# A nanobody against a WbuC-family cupin

The target was a cupin fold metalloprotein of the WbuC family, from Lentisphaerota.

Target sequence: MKIIDHEKLEELGALAVQAPRKRTHCNLHESLDAPIQRLCVTGEKETVFPPHRHRDKWELSVILKGRASVYIYHEDGSVKESFEMIPGGEALSAIEIPEGIWHNYVFRESGTTLLEVKKGPFTPIAPEDTAPFAGVKPA

Starting nanobody: EVQLVESGGGLVQAGGSLRLFCAASGFTISDDNTAWLRQAPGKRREWVALILPDGSIKYADSVKDRFTISRDNAKNTVSLQMNSLKPEDTAIYFCARYDGSIFQLWGQGTQVTVSS

Predicted complex (target, then binder):
Amino acid sequence: MKIIDHEKLEELGALAVQAPRKRTHCNLHESLDAPIQRLCVTGEKETVFPPHRHRDKWELSVILKGRASVYIYHEDGSVKESFEMIPGGEALSAIEIPEGIWHNYVFRESGTTLLEVKKGPFTPIAPEDTAPFAGVKPA
Amino acid sequence: EVQLVESGGGLVQAGGSLRLFCAASGFTISDDNTAWLRQAPGKRREWVALILPDGSIKYADSVKDRFTISRDNAKNTVSLQMNSLKPEDTAIYFCARYDGSIFQLWGQGTQVTVSS
Repeated sequence: MKIIDHEKLEELGALAVQAPRKRTHCNLHESLDAPIQRLCVTGEKETVFPPHRHRDKWELSVILKGRASVYIYHEDGSVKESFEMIPGGEALSAIEIPEGIWHNYVFRESGTTLLEVKKGPFTPIAPEDTAPFAGVKPA
Repeated sequence: EVQLVESGGGLVQAGGSLRLFCAASGFTISDDNTAWLRQAPGKRREWVALILPDGSIKYADSVKDRFTISRDNAKNTVSLQMNSLKPEDTAIYFCARYDGSIFQLWGQGTQVTVSS
């Protein structure tokens, strides 16, 4: 049994602040071969999530703490859509991104945590599936 | 200076073996994910093996059971043992640091050529 409670979220926040790239992960899936990946990602406002796509994987994100923006991009790097995510508020609590869609997240509060559920097994994102404008945040 | 340097490439006959090495300087190799990728002539760069800080390992299907990735924390290196080599394994092999989103640091590559 794995539990994500208030104490766990605070722990992840503290780890993310101390990390060189200002983010940390907590895996809920049993191994890299799991047919469904489940993990928490916690980060900071300065955390960089480069735009990327998963050619053959859907991705469900549920915000557990904090505030985030989700950006959906055209192939040329222009923003197609954007959404705000806030737990239990008037904004989105969750979003599922279909396979092949260019996207990223921008965290708007310290210690923001997303629960991500993805089709498995784990594979690293191919270099051509990370956008050339990595590190750029939309306004 | 932060860098990765590959070595151990060369010419080998089909069915043979090679061991590649990736040496890190300027950072601790076990703090991040380390991957081996390869680029065959006219092909896209593809990942072949990955080792995580916790020691978890993943292989591409095309090399599973033939290649073995390992890490030596004392030497600050990652290596790739390649057995049962085939002509289609001919490529430039790169090691790279993978942060969970992108390959952010690359070596210059080492050529592996497998003759039939």

The site consisted mostly of target loops: a largely nonpolar stretch from Phe122 to Pro127, with Arg21, Arg23, Leu32, Asp33, Pro50 and Thr130 also involved. Residues are numbered sequentially along each chain, without an antibody scheme. Every structure and outcome here came from computation, and no affinity was measured.

## CDR3 and CDR2 along the proline-rich loop

The first candidate changed binder Phe103 to Tyr and Gln104 to Glu, and predicted affinity rose. Phe103 had rested against target Pro124 and Pro127. Tyrosine kept Pro127, traded Pro124 for Ile125 and hydrogen-bonded to the Ile125 backbone, while Glu104 turned a simple contact with target Arg21 into a salt bridge. Either could explain the gain, and both entered the running best.

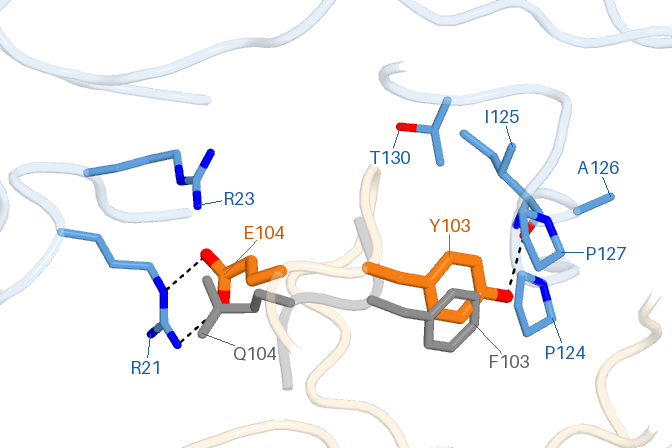
Binder Phe103 to Tyr and Gln104 to Glu near target Arg21, Ile125 and Pro127, with old side chains gray, new ones orange and target residues blue. The close-ups each come from a single predicted structure, whose polar contacts are dashed; the description keeps to bonds found in a majority of the models.

Binder Leu50 to Phe, together with Glu104 to Gln, ranked worse. Leu50 had lain against target Phe122, and Glu104 had paired with Arg21. The new complex could not be modelled reliably, so added bulk and lost charge were both only suspects.

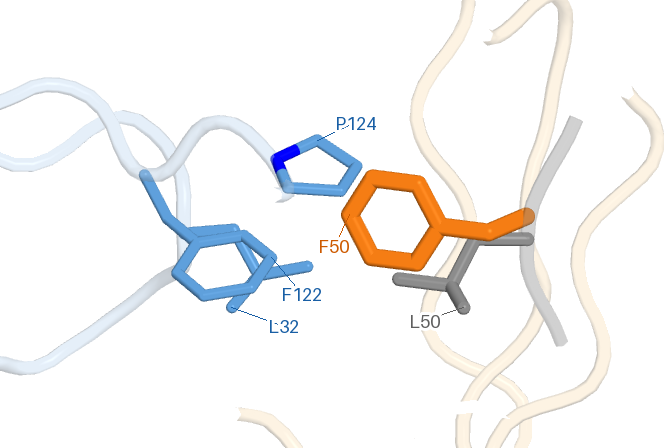
Binder Leu50 to Phe, with target Leu32, Phe122 and Pro124.

Pairing Leu50 to Phe with Gly100 to Pro was computed to be unfavorable. The ring reached target Leu32 and Pro124 as well as Phe122, and proline met target His25, where glycine had had no stable partner. These added contacts did not explain the loss, though crowding or a stiffened CDR3 might.

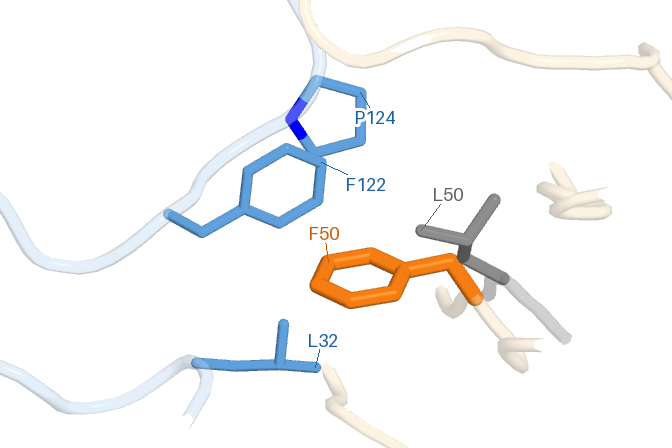
Binder Leu50 to Phe beside target Leu32, Phe122 and Pro124.

For binder Tyr98 to Asp, the predicted effect was strongly negative. Tyrosine had covered target Pro124 and hydrogen-bonded to the Ile125 backbone. No dependable binding mode emerged, but a short, charged side chain would plausibly be a poor cover for proline.

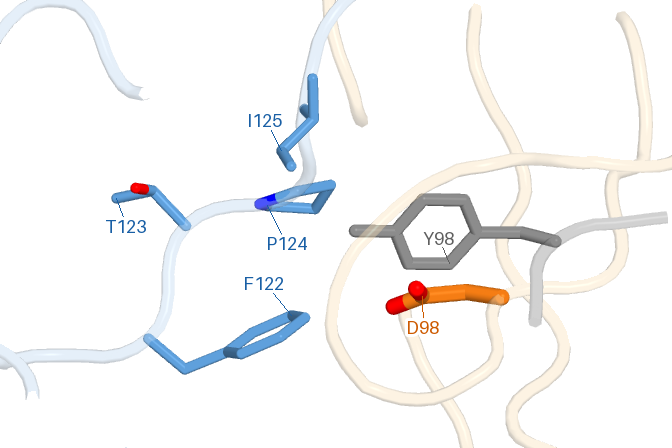
Binder Tyr98 to Asp, with the target stretch from Phe122 to Ile125.

With binder Leu52 to Ile and Lys58 to Asp, predicted affinity fell. Leu52 had touched target Leu32, and Lys58 had formed a salt bridge with target Asp33. Placing one carboxylate near another may have been costly, but the modelled arrangement was uncertain and the isoleucine could also have contributed.

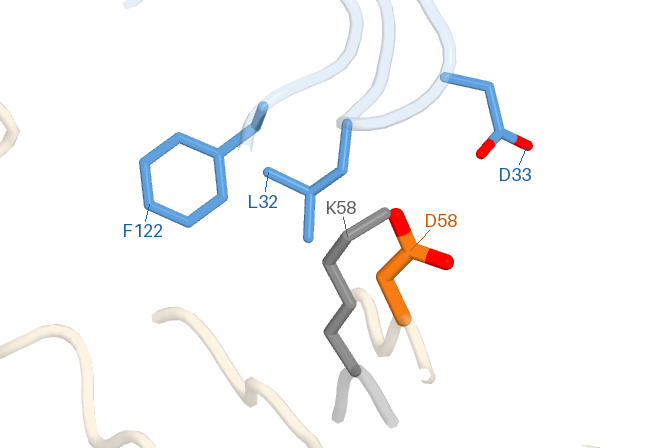
Binder Lys58 to Asp near target Leu32, Asp33 and Phe122.

A candidate carrying Leu50 to Phe and Tyr98 to Trp was expected to be a weaker binder. It enlarged the side chains that had met target Phe122 and Pro124, and its placement was unreliable. Tryptophan also lacks tyrosine's hydroxyl, though neither mutation could be singled out. The running best kept Leu50 and Tyr98.

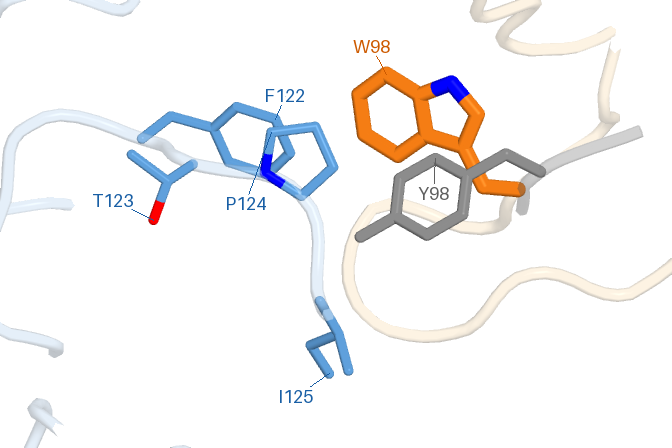
Binder Tyr98 to Trp alongside target Phe122, Thr123, Pro124 and Ile125.

## The middle of CDR3

Binder Ser101 to Ile with Ile102 to Thr ranked far better. Ile101 retained serine's backbone hydrogen bond to target Thr130 and added side-chain contacts with target Phe49, Pro50 and His52. Position 102, previously settled against target Pro50 and Thr130, now only grazed them. In effect the hydrophobic side chain moved one position along, probably to where it could bury more surface. The mutations were not tested separately, and both joined the running best.

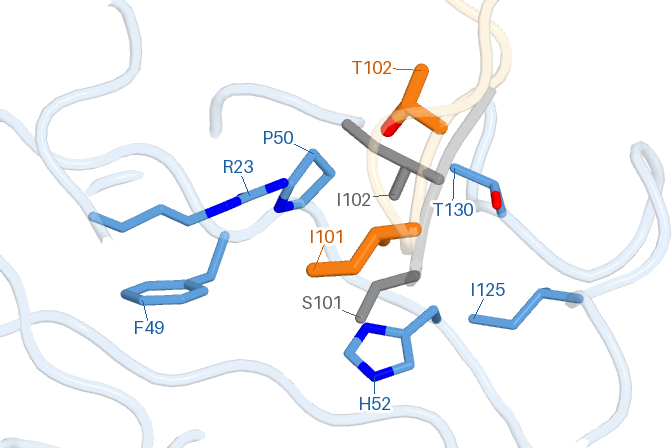
Binder Ser101 to Ile and Ile102 to Thr, with target Phe49, Pro50, His52 and Thr130.

Binder Asp99 to Glu left predicted affinity about level. Aspartate had touched target Arg21 and engaged Arg23 through a salt bridge and a backbone hydrogen bond. The longer glutamate bridged to both arginines but lost that hydrogen bond, apparently an even trade. Asp99 stayed.

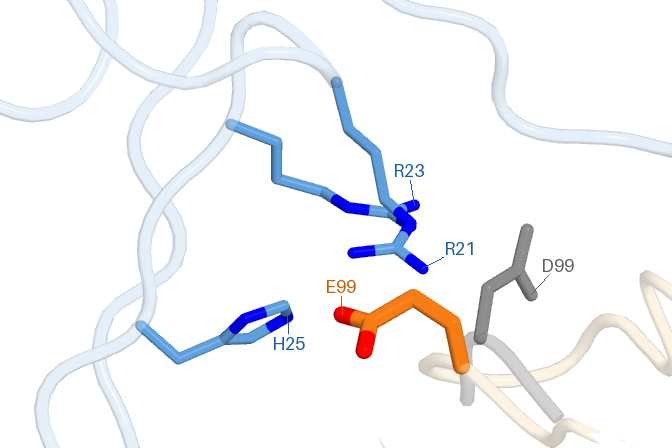
Binder Asp99 to Glu near target Arg21, Arg23 and His25.

## CDR2 and the surrounding contacts

Binder Leu50 to Ile was computed to be favorable. Leucine had contacted only target Phe122, whereas isoleucine also reached Pro124. Phenylalanine had touched both too, so the benefit probably lay in how a compact, branched side chain fitted between the rings. Ile50 became part of the running best.

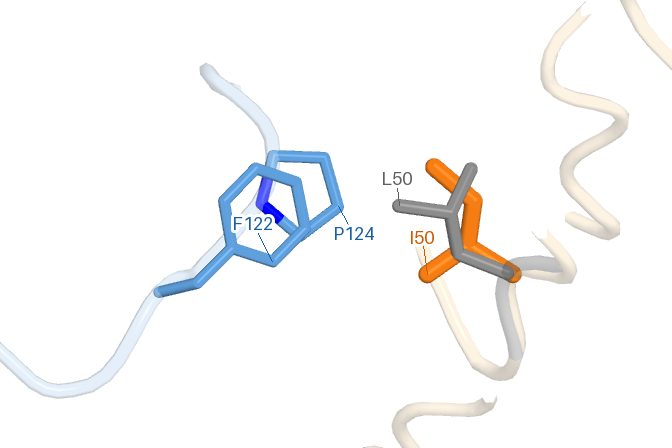
Binder Leu50 to Ile against target Phe122 and Pro124.

The predicted effect of binder Ser56 to Glu plus Lys58 to Ala was roughly neutral. Glu56 met target Leu32 as serine had. Alanine gave up the Asp33 salt bridge and most of lysine's contact with target Leu32, Pro121 and Phe122. Those interactions may have been worth little, unless the glutamate compensated. Neither mutation was kept.

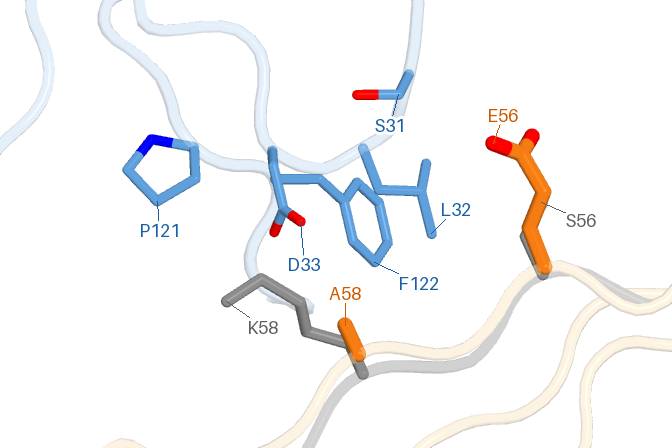
Binder Lys58 to Ala and Ser56 to Glu, with target Leu32, Asp33, Pro121 and Phe122.

Combining binder Ile29 to Leu with Ser56 to Glu ranked about the same and was not adopted. Position 29, in CDR1, had no lasting target contact in either form. Glu56 again lay against target Leu32, which offers a carboxylate no charged partner.

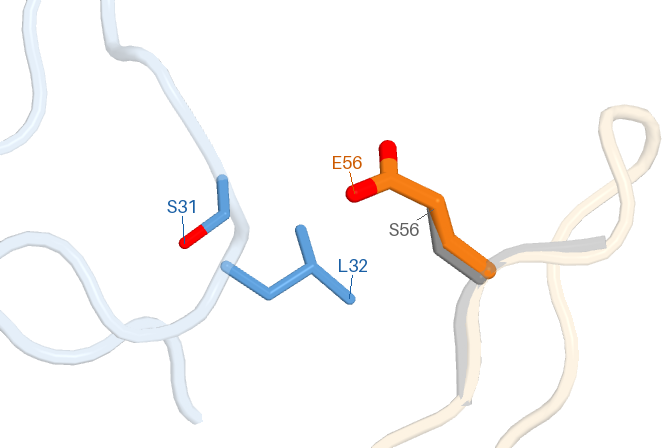
Binder Ser56 to Glu beside target Ser31 and Leu32.

Binder Leu52 to Val, on its own, made no appreciable difference to predicted affinity. The shorter side chain nearly lost touch with target Leu32, suggesting that this contact contributed little. Leu52 remained.

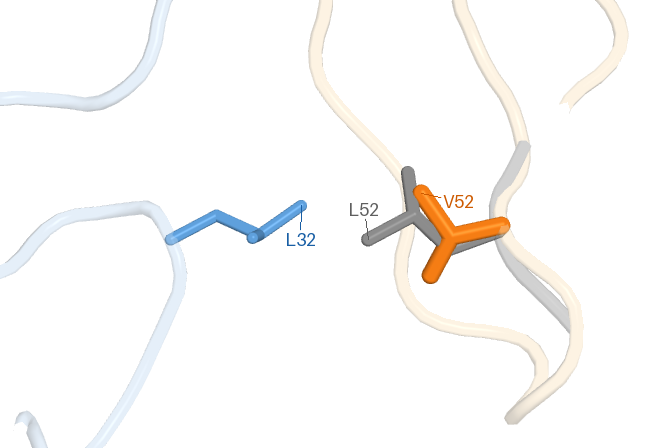
Binder Leu52 to Val next to target Leu32.

Binder Ser56 to Glu with Ile57 to Thr was expected to bind about as well as the running best, which stayed unchanged. Position 56 kept its contact with target Leu32, and position 57 merely brushed that residue before and after. This edge seemed to tolerate polar side chains.

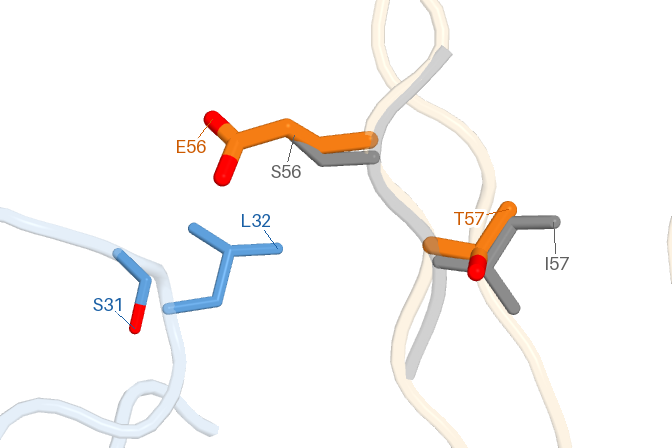
Binder Ser56 to Glu and Ile57 to Thr, with target Ser31 and Leu32.

## The Arg21 side and the CDR2 face

Changing binder Ile57 to Arg and Glu104 to Tyr lowered predicted affinity. Arg57 remained as marginal to target Leu32 as isoleucine had been. Tyr104 lay against target Arg21 without glutamate's salt bridge, and binder Asp32 also lost its bridge to that arginine, although binder Asp99 gained one. Poorer charge pairing was the likelier cause, but Arg57 could not be excluded.

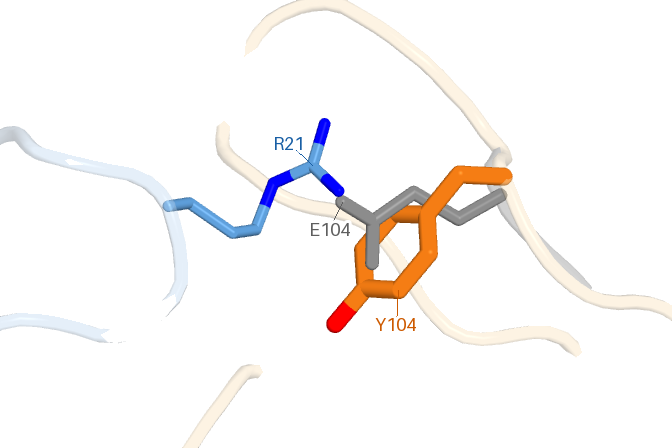
Binder Glu104 to Tyr beside target Arg21.

Binder Leu52 to Val and Lys58 to Ala together ranked level with the running best and were not carried forward. Both withdrew from target Leu32, and alanine again lost the Asp33 salt bridge and most contact with Pro121 and Phe122. This strengthened the inference that the patch contributed little.

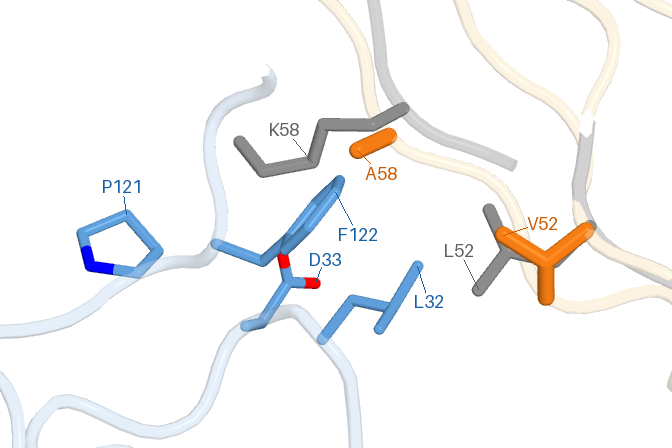
Binder Lys58 to Ala and Leu52 to Val near target Leu32, Asp33, Pro121 and Phe122.

Binder Ile50 to Thr with Glu104 to Gln was computed to be strongly unfavorable. Threonine kept target Phe122 but lost Pro124, and binder Trp47 lost its contact with target Thr123. Gln104 scarcely reached target Arg21, which paired with binder Asp99 instead. Nonpolar contact and charge pairing changed together, so the loss could not be apportioned.

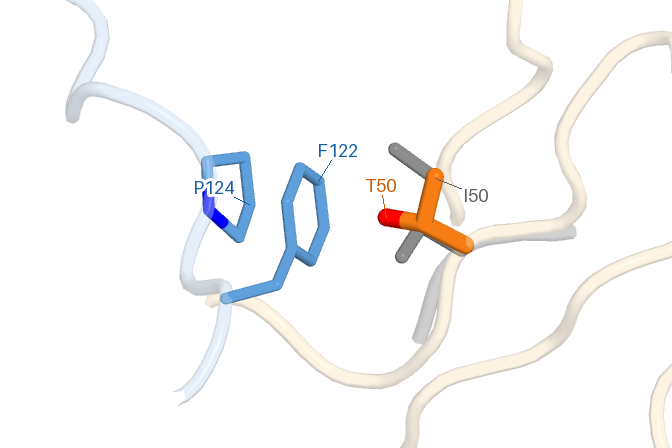
Binder Ile50 to Thr, with target Phe122 and Pro124.

## The whole interface

The best design overall carried Leu50 to Ile, Ser101 to Ile, Ile102 to Thr, Phe103 to Tyr and Gln104 to Glu. It ranked far better than the starting nanobody, and its interface was predicted with confidence.

Final nanobody: EVQLVESGGGLVQAGGSLRLFCAASGFTISDDNTAWLRQAPGKRREWVAIILPDGSIKYADSVKDRFTISRDNAKNTVSLQMNSLKPEDTAIYFCARYDGITYELWGQGTQVTVSS

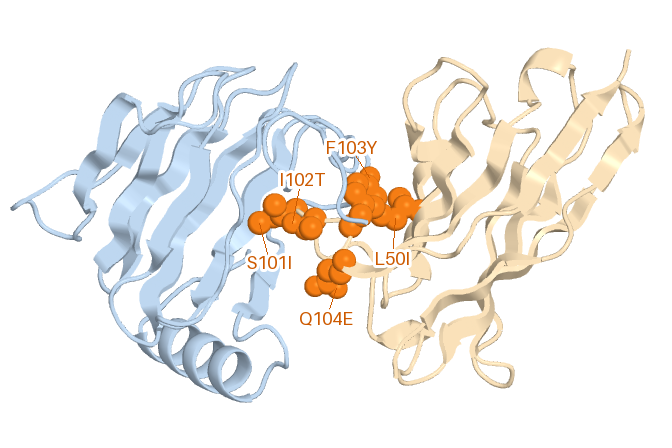
The final complex, with the target pale blue, the binder pale orange and the side chains that differ from the start as orange spheres.

The predictions favored close nonpolar cover of the target loop from Phe122 to Pro127. That meant isoleucine at binder position 50 and tyrosines at 98 and 103, both hydrogen-bonded to the target's Ile125 backbone, with framework Leu37, Trp47 and Trp106 alongside. They also favored Ile101 against target Phe49, Pro50 and His52, accompanied by Thr102. Target Arg21 and Arg23 appeared best served by acids: binder Asp32, Glu104, and either Asp or Glu at 99.

Binder positions 29, 52, 56, 57 and 58 accepted some substitutions without predicted gain or loss. The clearest thing to avoid was aspartate at 98. On the evidence of paired mutations only, the predictions also disfavored Phe or Thr at 50, Trp at 98, Pro at 100, Asp at 58 and removing the negative charge at 104.